# Mutating a minibinder against FliS

Target, the bacterial flagellar secretion chaperone FliS: MTSNPYTKIKSNSIMTASPQELTLMLYDGAIKFGNQAKVAMMDKDIEKSHNLVMRVLAIIEEFQLTLDKSYEVATGLELMYDYISRKLMEANLTKDPEMLEEAIGFIRDLRNTWKEAMQLTKQGAGTSPTGESISNLTTKAQ

Starting design, a 67-residue minibinder: MSARRSGRSTRAERRRDRRDRRERRRVEELLEELRALVRFLRREAESGDLSDAEFREAFRALFAYPR

Co-folded model of the target and the binder:
């Protein structure tokens, strides 16, 4: 008779990513497709660059659709995603790899900020007894 | 297309360019604010003052992340 919980851990570690890890994977995918689109623009491969930029745009739209608008910070995030989307579309229309790189740069900045915050969540879950010092950051959007 | 740097730009093009620079600057400012908030959160976590529940809520608030 086996009452071994570690068998569950083995199976789950392959099959499931946390929602935060899935978001990080989407950021990384957008950066990967964006870099490939930039190479395609430099190679004058119009169709490939278009298709890759459209994949990046789809990921950005997913982020826009999943924002919880009850948080005040969502307005700023929405502005950032709107700008990124417009730059992606303009770069695609002009086939301008430098304009595309600007958009990818902002996505990379967001990704790095997300990863840092995600790692703090894991540390906070395992480490600190804390009071209430974060309440200023969590605005009254609830 | 002749040249990206033609010697002429219309009034409408100049207005679009000014709006675009303003929006880009606003995005840069928002990114800096977000980074500052994450750095503040890191300092609070290192000082030991956050419960697990408080930390998860701060994370959601920083990124407008759904529950």
């Amino acid at each position: 008779m086996t009452s071994n919980p570690y068998t569950k851990i083995k199976s789950n570690s392959i099959m499931t990513a946390s929602p935060q890890e899935l978001t990080l994977m989407l950021y990384d995918g957008a950066i990967k497709f964006g870099n490939q689109a930039k190479v395609a623009m430099m190679d004058k491969d119009i169709e490939k660059s278009h298709n890759l930029v459209m994949r990046v745009l789809a990921i950005i739209e997913e982020f826009q659709l999943t924002l919880d608008k009850s948080y005040e910070v969502a307005t700023g995030l929405e502005l950032m995603y709107d700008y990124i989307s417009r730059k992606l579309m303009e770069a695609n229309l002009t086939k301008d790899p430098e304009m595309l790189e600007e958009a990818i740069g902002f996505i990379r900045d967001l990704r790095n900020t997300w990863k840092e915050a995600m790692q703090l969540t894991k540390q906070g879950a395992g480490t600190s007894p804390t009071g209430e010092s974060i309440s200023n950051l969590t605005t009254k959007a609830q | 297309m002749s040249a990206r740097r033609s010697g002429r730009s219309t009034r409408a093009e100049r207005r679009r360019d000014r709006r675009d620079r303003r929006e880009r600057r606003r995005v840069e400012e928002l990114l800096e604010e977000l980074r500052a908030l994450v750095r503040f959160l890191r300092r609070e976590a290192e000082s030991g003052d956050l419960s697990d529940a408080e930390f998860r809520e701060a994370f959601r608030a920083l990124f407008a992340y759904p529950r």

The site is mostly helical. The binder's first helix runs along the target's Tyr83, Phe106, Asp109 and Glu116, while its second helix and tail lie near the target's Thr121, Trp114 and Tyr71. All complexes here are models, and every binding outcome is a prediction drawn from them, not a measurement.

Each variant is compared with the incumbent, the best design so far. Mutations are always in the binder, and the residues it is said to touch belong to the target.

## R42N

Problem: Arg42 forms a salt bridge with Glu116 and packs against Leu120. What happens with asparagine?

Solution: The variant is predicted to bind more weakly. Asn42 still touches Leu120 but loses Glu116, probably because a short, neutral amide cannot replace arginine's reach and charge.

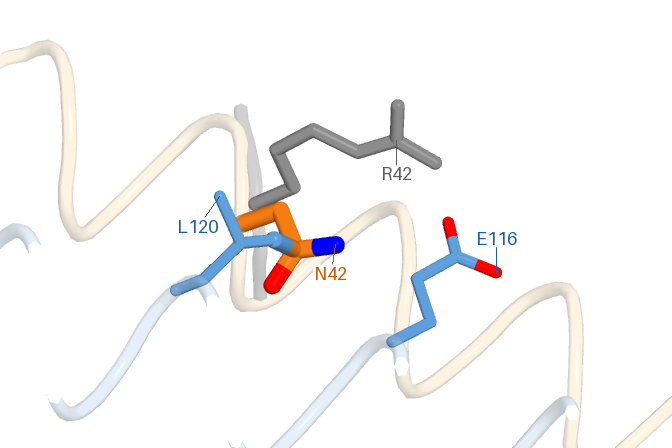
R42N beside Glu116 and Leu120, with the old side chain gray, the new one orange and target residues blue. Here and below, any dashes link polar atoms that lie close in one sampled model; the description keeps to bonds found in a majority of the models.

## A64P

Problem: Ala64, in the tail, rests against Tyr71 and Ala74 and makes a backbone hydrogen bond with Asp68. How does proline fare?

Solution: Predicted affinity decreases. The pose shifts, and Pro64 trades those contacts for the target's Phe63. Proline's constrained backbone, which lacks an amide hydrogen, may not suit the original arrangement.

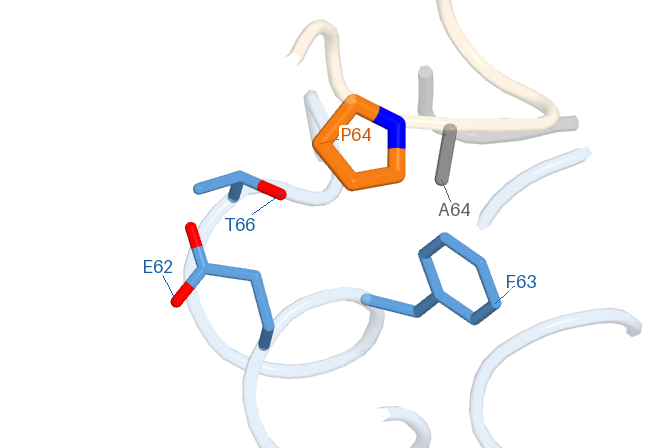
A64P near the target's Glu62, Phe63 and Thr66, with the old binder laid onto the new pose.

## R26V

Problem: Arg26 only grazes Leu79. What does valine do here?

Solution: The mutation is predicted to be neutral, so the incumbent stays. The pose shifts and Val26 finds no lasting contact, suggesting that this side chain contributes little.

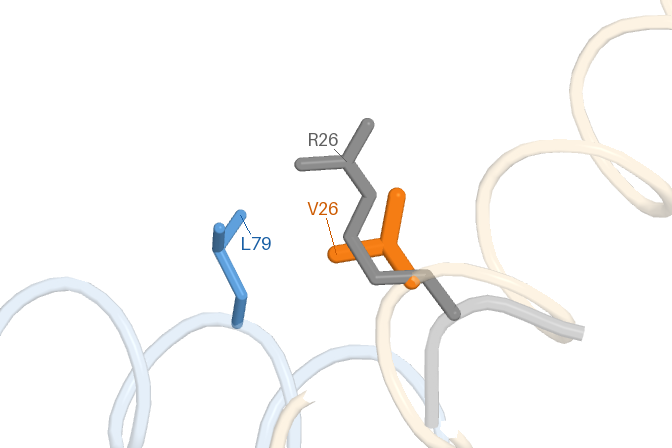
R26V near Leu79.

## R35L

Problem: Arg35 lies against Asp109 and forms a salt bridge with it. Can leucine stand in?

Solution: By the model, the variant is less likely to bind. It has no reliable pose, so its contacts cannot be read, though leucine has no charge to offer Asp109.

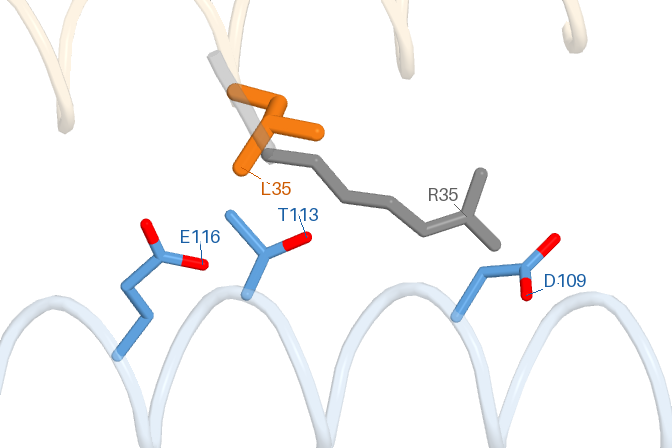
R35L with Asp109, Thr113 and Glu116.

## R26D

Problem: What if Arg26, which brushes Leu79, reverses its charge?

Solution: Predicted affinity is about the same, and the incumbent remains. Like valine, aspartate makes no lasting contact, so this position appears tolerant.

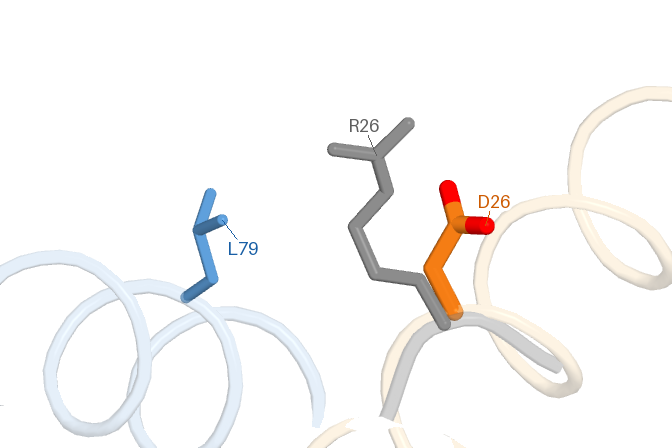
R26D near Leu79.

## F55I

Problem: Phe55, in the second helix, packs against Leu120, Thr121 and Gly124. How does the smaller isoleucine compare?

Solution: The variant is predicted to bind more tightly and becomes the incumbent. Ile55 keeps Leu120 and Thr121 but leaves Gly124, and the binder's Phe59 now reaches Thr121. Less bulk may let the helix settle better.

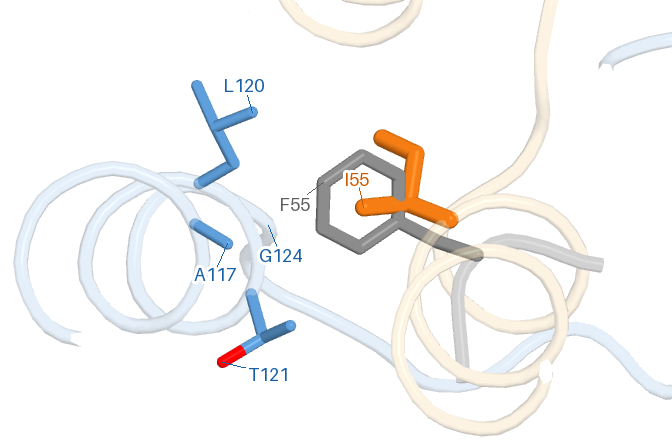
F55I with Ala117, Leu120, Thr121 and Gly124.

## A64G

Problem: Ala64 bonds to Asp68 through its backbone and touches Tyr71 and Ala74. What follows from removing its methyl group?

Solution: This is predicted to impair binding. The pose shifts, leaving Gly64 only skimming Thr66, Leu67 and Asp68. Lost packing and added flexibility probably loosen the tail.

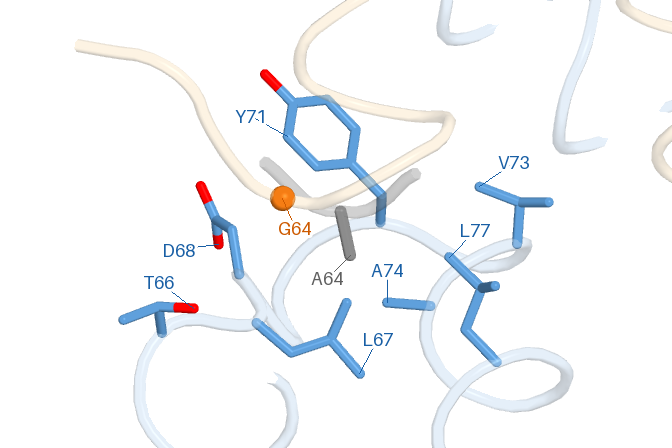
A64G among Thr66, Leu67, Asp68, Tyr71, Val73, Ala74 and Leu77.

## R35A

Problem: Arg35 pairs with Asp109. What is the effect of trimming it to alanine?

Solution: Predicted affinity decreases sharply. Ala35 loses Asp109 and hardly reaches Thr113. Since leucine also fares worse, the missing salt bridge is the likely shared cause.

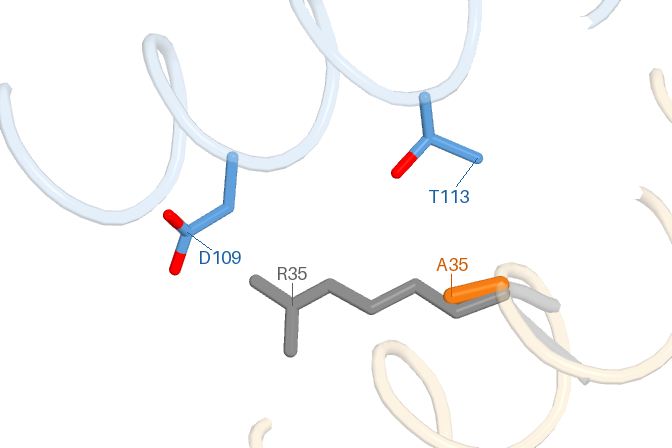
R35A with Asp109 and Thr113.

## L31A

Problem: Leu31 packs against Asp109 and Leu110. How does alanine do in its place?

Solution: The mutation is predicted to be deleterious. Ala31 makes only glancing contact with Met80 and Asp109, and probably leaves a gap where leucine covered the hydrophobic Leu110.

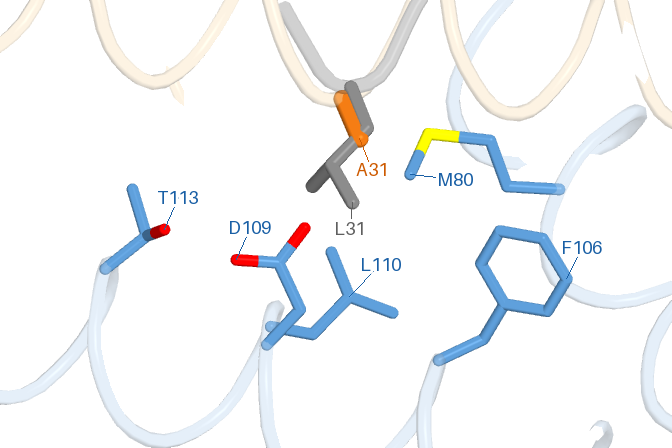
L31A among Met80, Phe106, Asp109, Leu110 and Thr113.

## F40W

Problem: Phe40 touched Leu137 in the starting design but has no persistent contact in the incumbent. What does tryptophan change?

Solution: It is predicted to improve binding and is carried forward alongside F55I. Trp40 has no persistent contact either. The binder's Tyr65 gains packing against Gln20, but the contacts do not clearly explain the result.

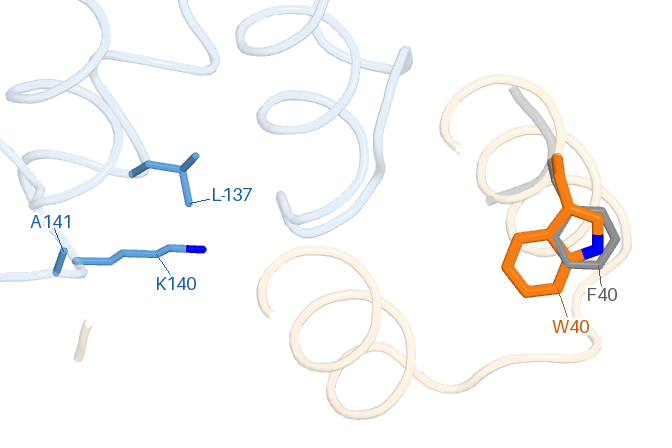
F40W with Leu137, Lys140 and Ala141.

## R16H

Problem: Arg16 makes no regular contact with the target. Does histidine alter anything?

Solution: Predicted binding is essentially unchanged, and the mutation is not kept. His16 just brushes Arg86 and Glu90, apparently too lightly to matter.

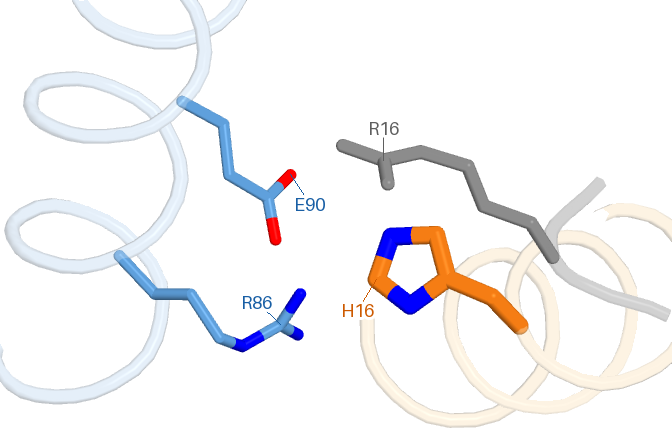
R16H near Arg86 and Glu90.

## R24K

Problem: Arg24 lies across Tyr83 and Phe106 and forms a salt bridge with Glu102. How does lysine compare?

Solution: The swap is predicted to be neutral, so arginine stays. Lys24 still packs against these residues, without the salt bridge. Laying a long side chain over the rings may matter more than pairing charges.

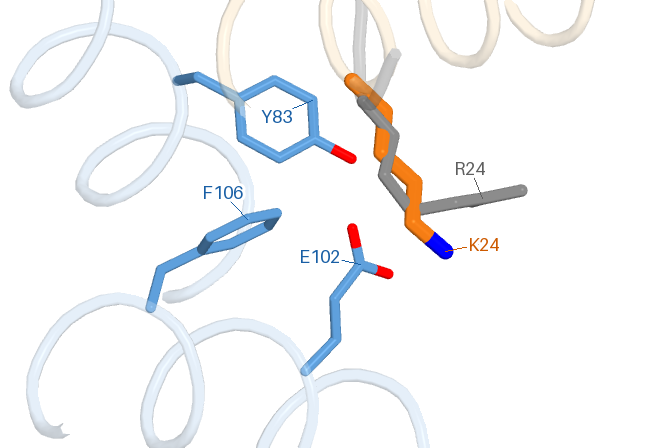
R24K with Tyr83, Glu102 and Phe106.

## R67K

Problem: Arg67, the binder's C-terminal residue, has no stable partner on the target. What happens with lysine?

Solution: Predicted affinity holds level, and the incumbent stands. Lys67 keeps the charge and is equally unengaged, which likely explains the indifference.

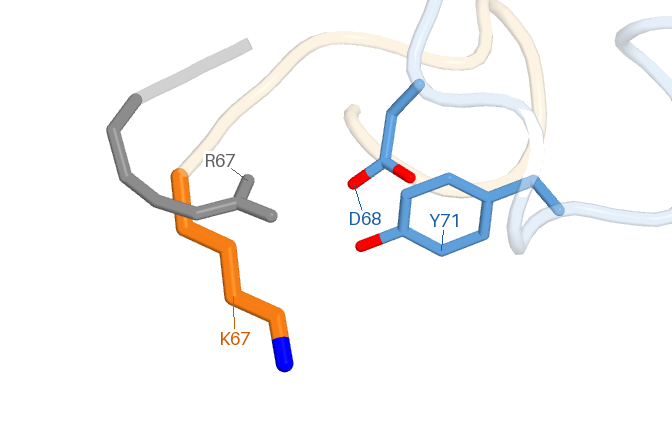
R67K with Asp68 and Tyr71.

## F63Q

Problem: The binder's Phe63 packs against Thr113, Trp114 and Ala117. What does glutamine do there?

Solution: The variant is predicted to bind more weakly. Gln63 retains only Trp114, and new contacts elsewhere do not compensate. A polar amide probably covers this largely nonpolar patch less well than a ring.

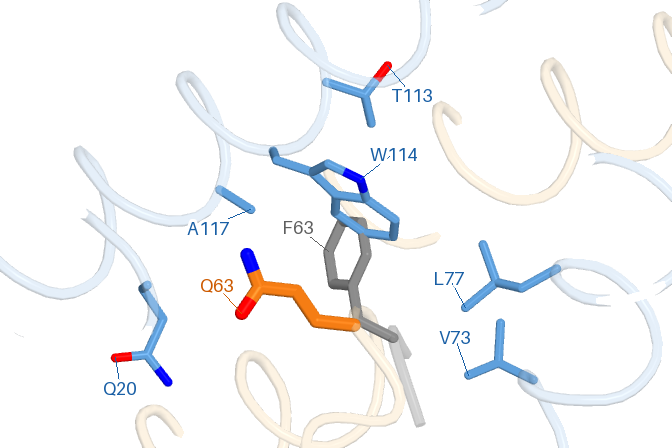
F63Q among Gln20, Val73, Leu77, Thr113, Trp114 and Ala117.

## R60H

Problem: Arg60 touches Tyr71 only lightly in the incumbent. How does histidine fare?

Solution: The model finds the variant about as likely to bind, and it is not adopted. His60 also grazes Tyr71, so little seems to depend on this contact.

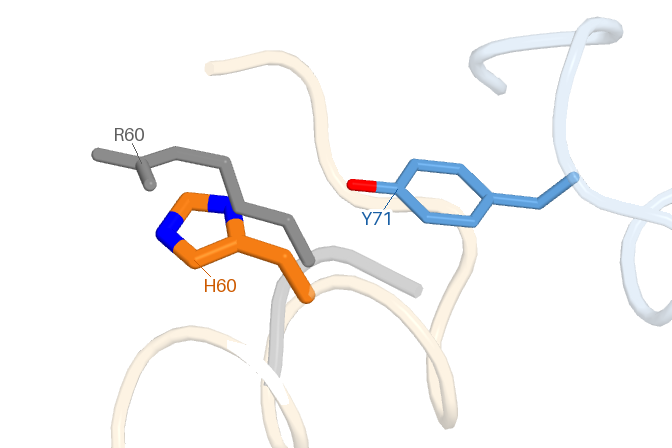
R60H beside Tyr71.

## L41Q

Problem: Leu41 packs against Leu120. What happens with glutamine, which is similar in size but polar?

Solution: The variant is much less likely to bind, by the model. Gln41 still touches Leu120, while the binder's Arg56 loses Thr121 and its Tyr65 loses packing against Gln20. The contact probably needs to be hydrophobic, since burying an unpaired amide is costly.

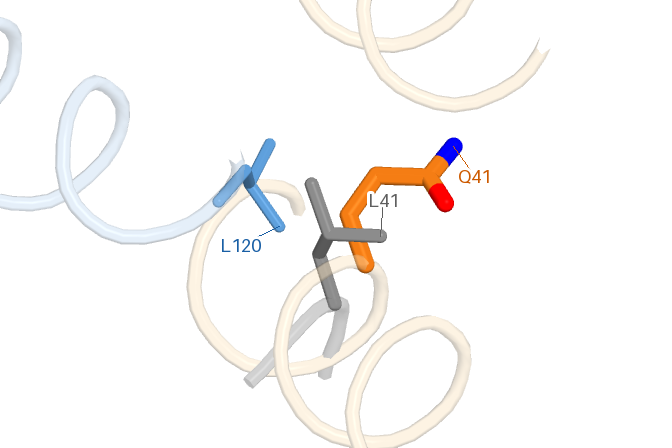
L41Q beside Leu120.

## Y65I

Problem: Tyr65 packs against Pro19, Gln20 and Trp114, and hydrogen-bonds to the backbone of Pro19 and Gln20. How does isoleucine compare?

Solution: Predicted affinity increases, and Y65I joins F55I and F40W in the incumbent. Ile65 keeps only Trp114, while the binder's Pro66 gains Asp68. A compact side chain may seat the tail better, outweighing the lost hydrogen bonds.

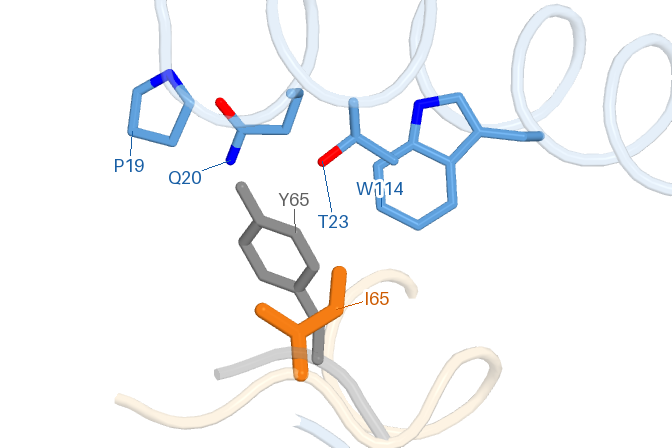
Y65I with Pro19, Gln20, Thr23 and Trp114.

## A64G with Ile65

Problem: Ala64 still contacts Asp68, Tyr71 and Ala74. What does glycine do now that its neighbor is isoleucine?

Solution: The variant is predicted to bind far more weakly. The pose shifts, and Gly64 keeps the backbone hydrogen bond with Asp68 but loses Tyr71 and Ala74. That bond alone seems insufficient without alanine's packing and backbone restraint.

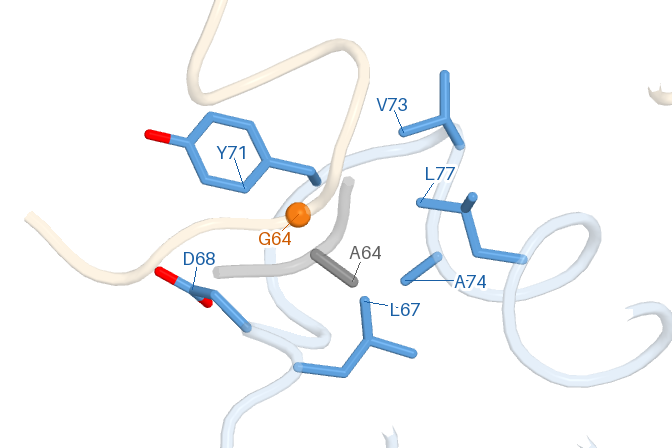
A64G among Leu67, Asp68, Tyr71, Val73, Ala74 and Leu77.

## What FliS wants from a binder

The best design carries F40W, F55I and Y65I. It is predicted to bind far more tightly than the starting design, with a confidently modeled interface.

Final sequence: MSARRSGRSTRAERRRDRRDRRERRRVEELLEELRALVRWLRREAESGDLSDAEIREAFRALFAIPR

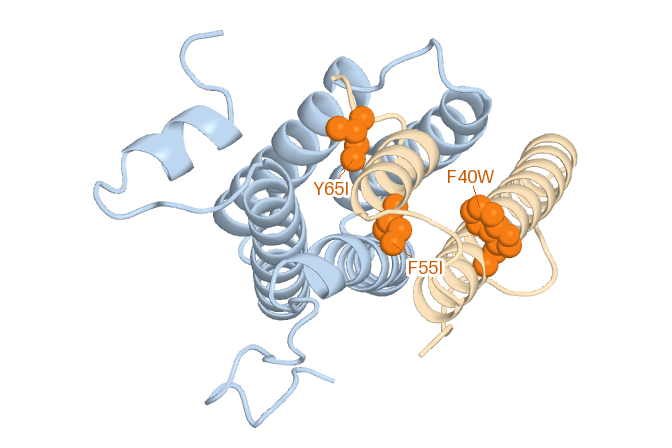
The final complex, with the target pale blue, the binder pale orange and the side chains that differ from the start as orange spheres.

On the binder's first helix, the predictions favor arginine at 35 and 42, facing the target's Asp109 and Glu116, and leucine at 31 and 41, against its Leu110 and Leu120. Tryptophan is preferred to phenylalanine at 40, for unclear reasons. Either arginine or lysine serves at 24, while the substitutions tried at 16, 26, 60 and 67 make little difference.

Further along, they favor phenylalanine at 63 over the target's Thr113, Trp114 and Ala117, and alanine at 64 against its Tyr71 and Ala74. At 55 and 65, compact isoleucine is preferred to the original aromatic residues.

The predictions argue against removing the charge at 35 or 42, shrinking Leu31, placing polar amides at 41 or 63, and putting glycine or proline at 64.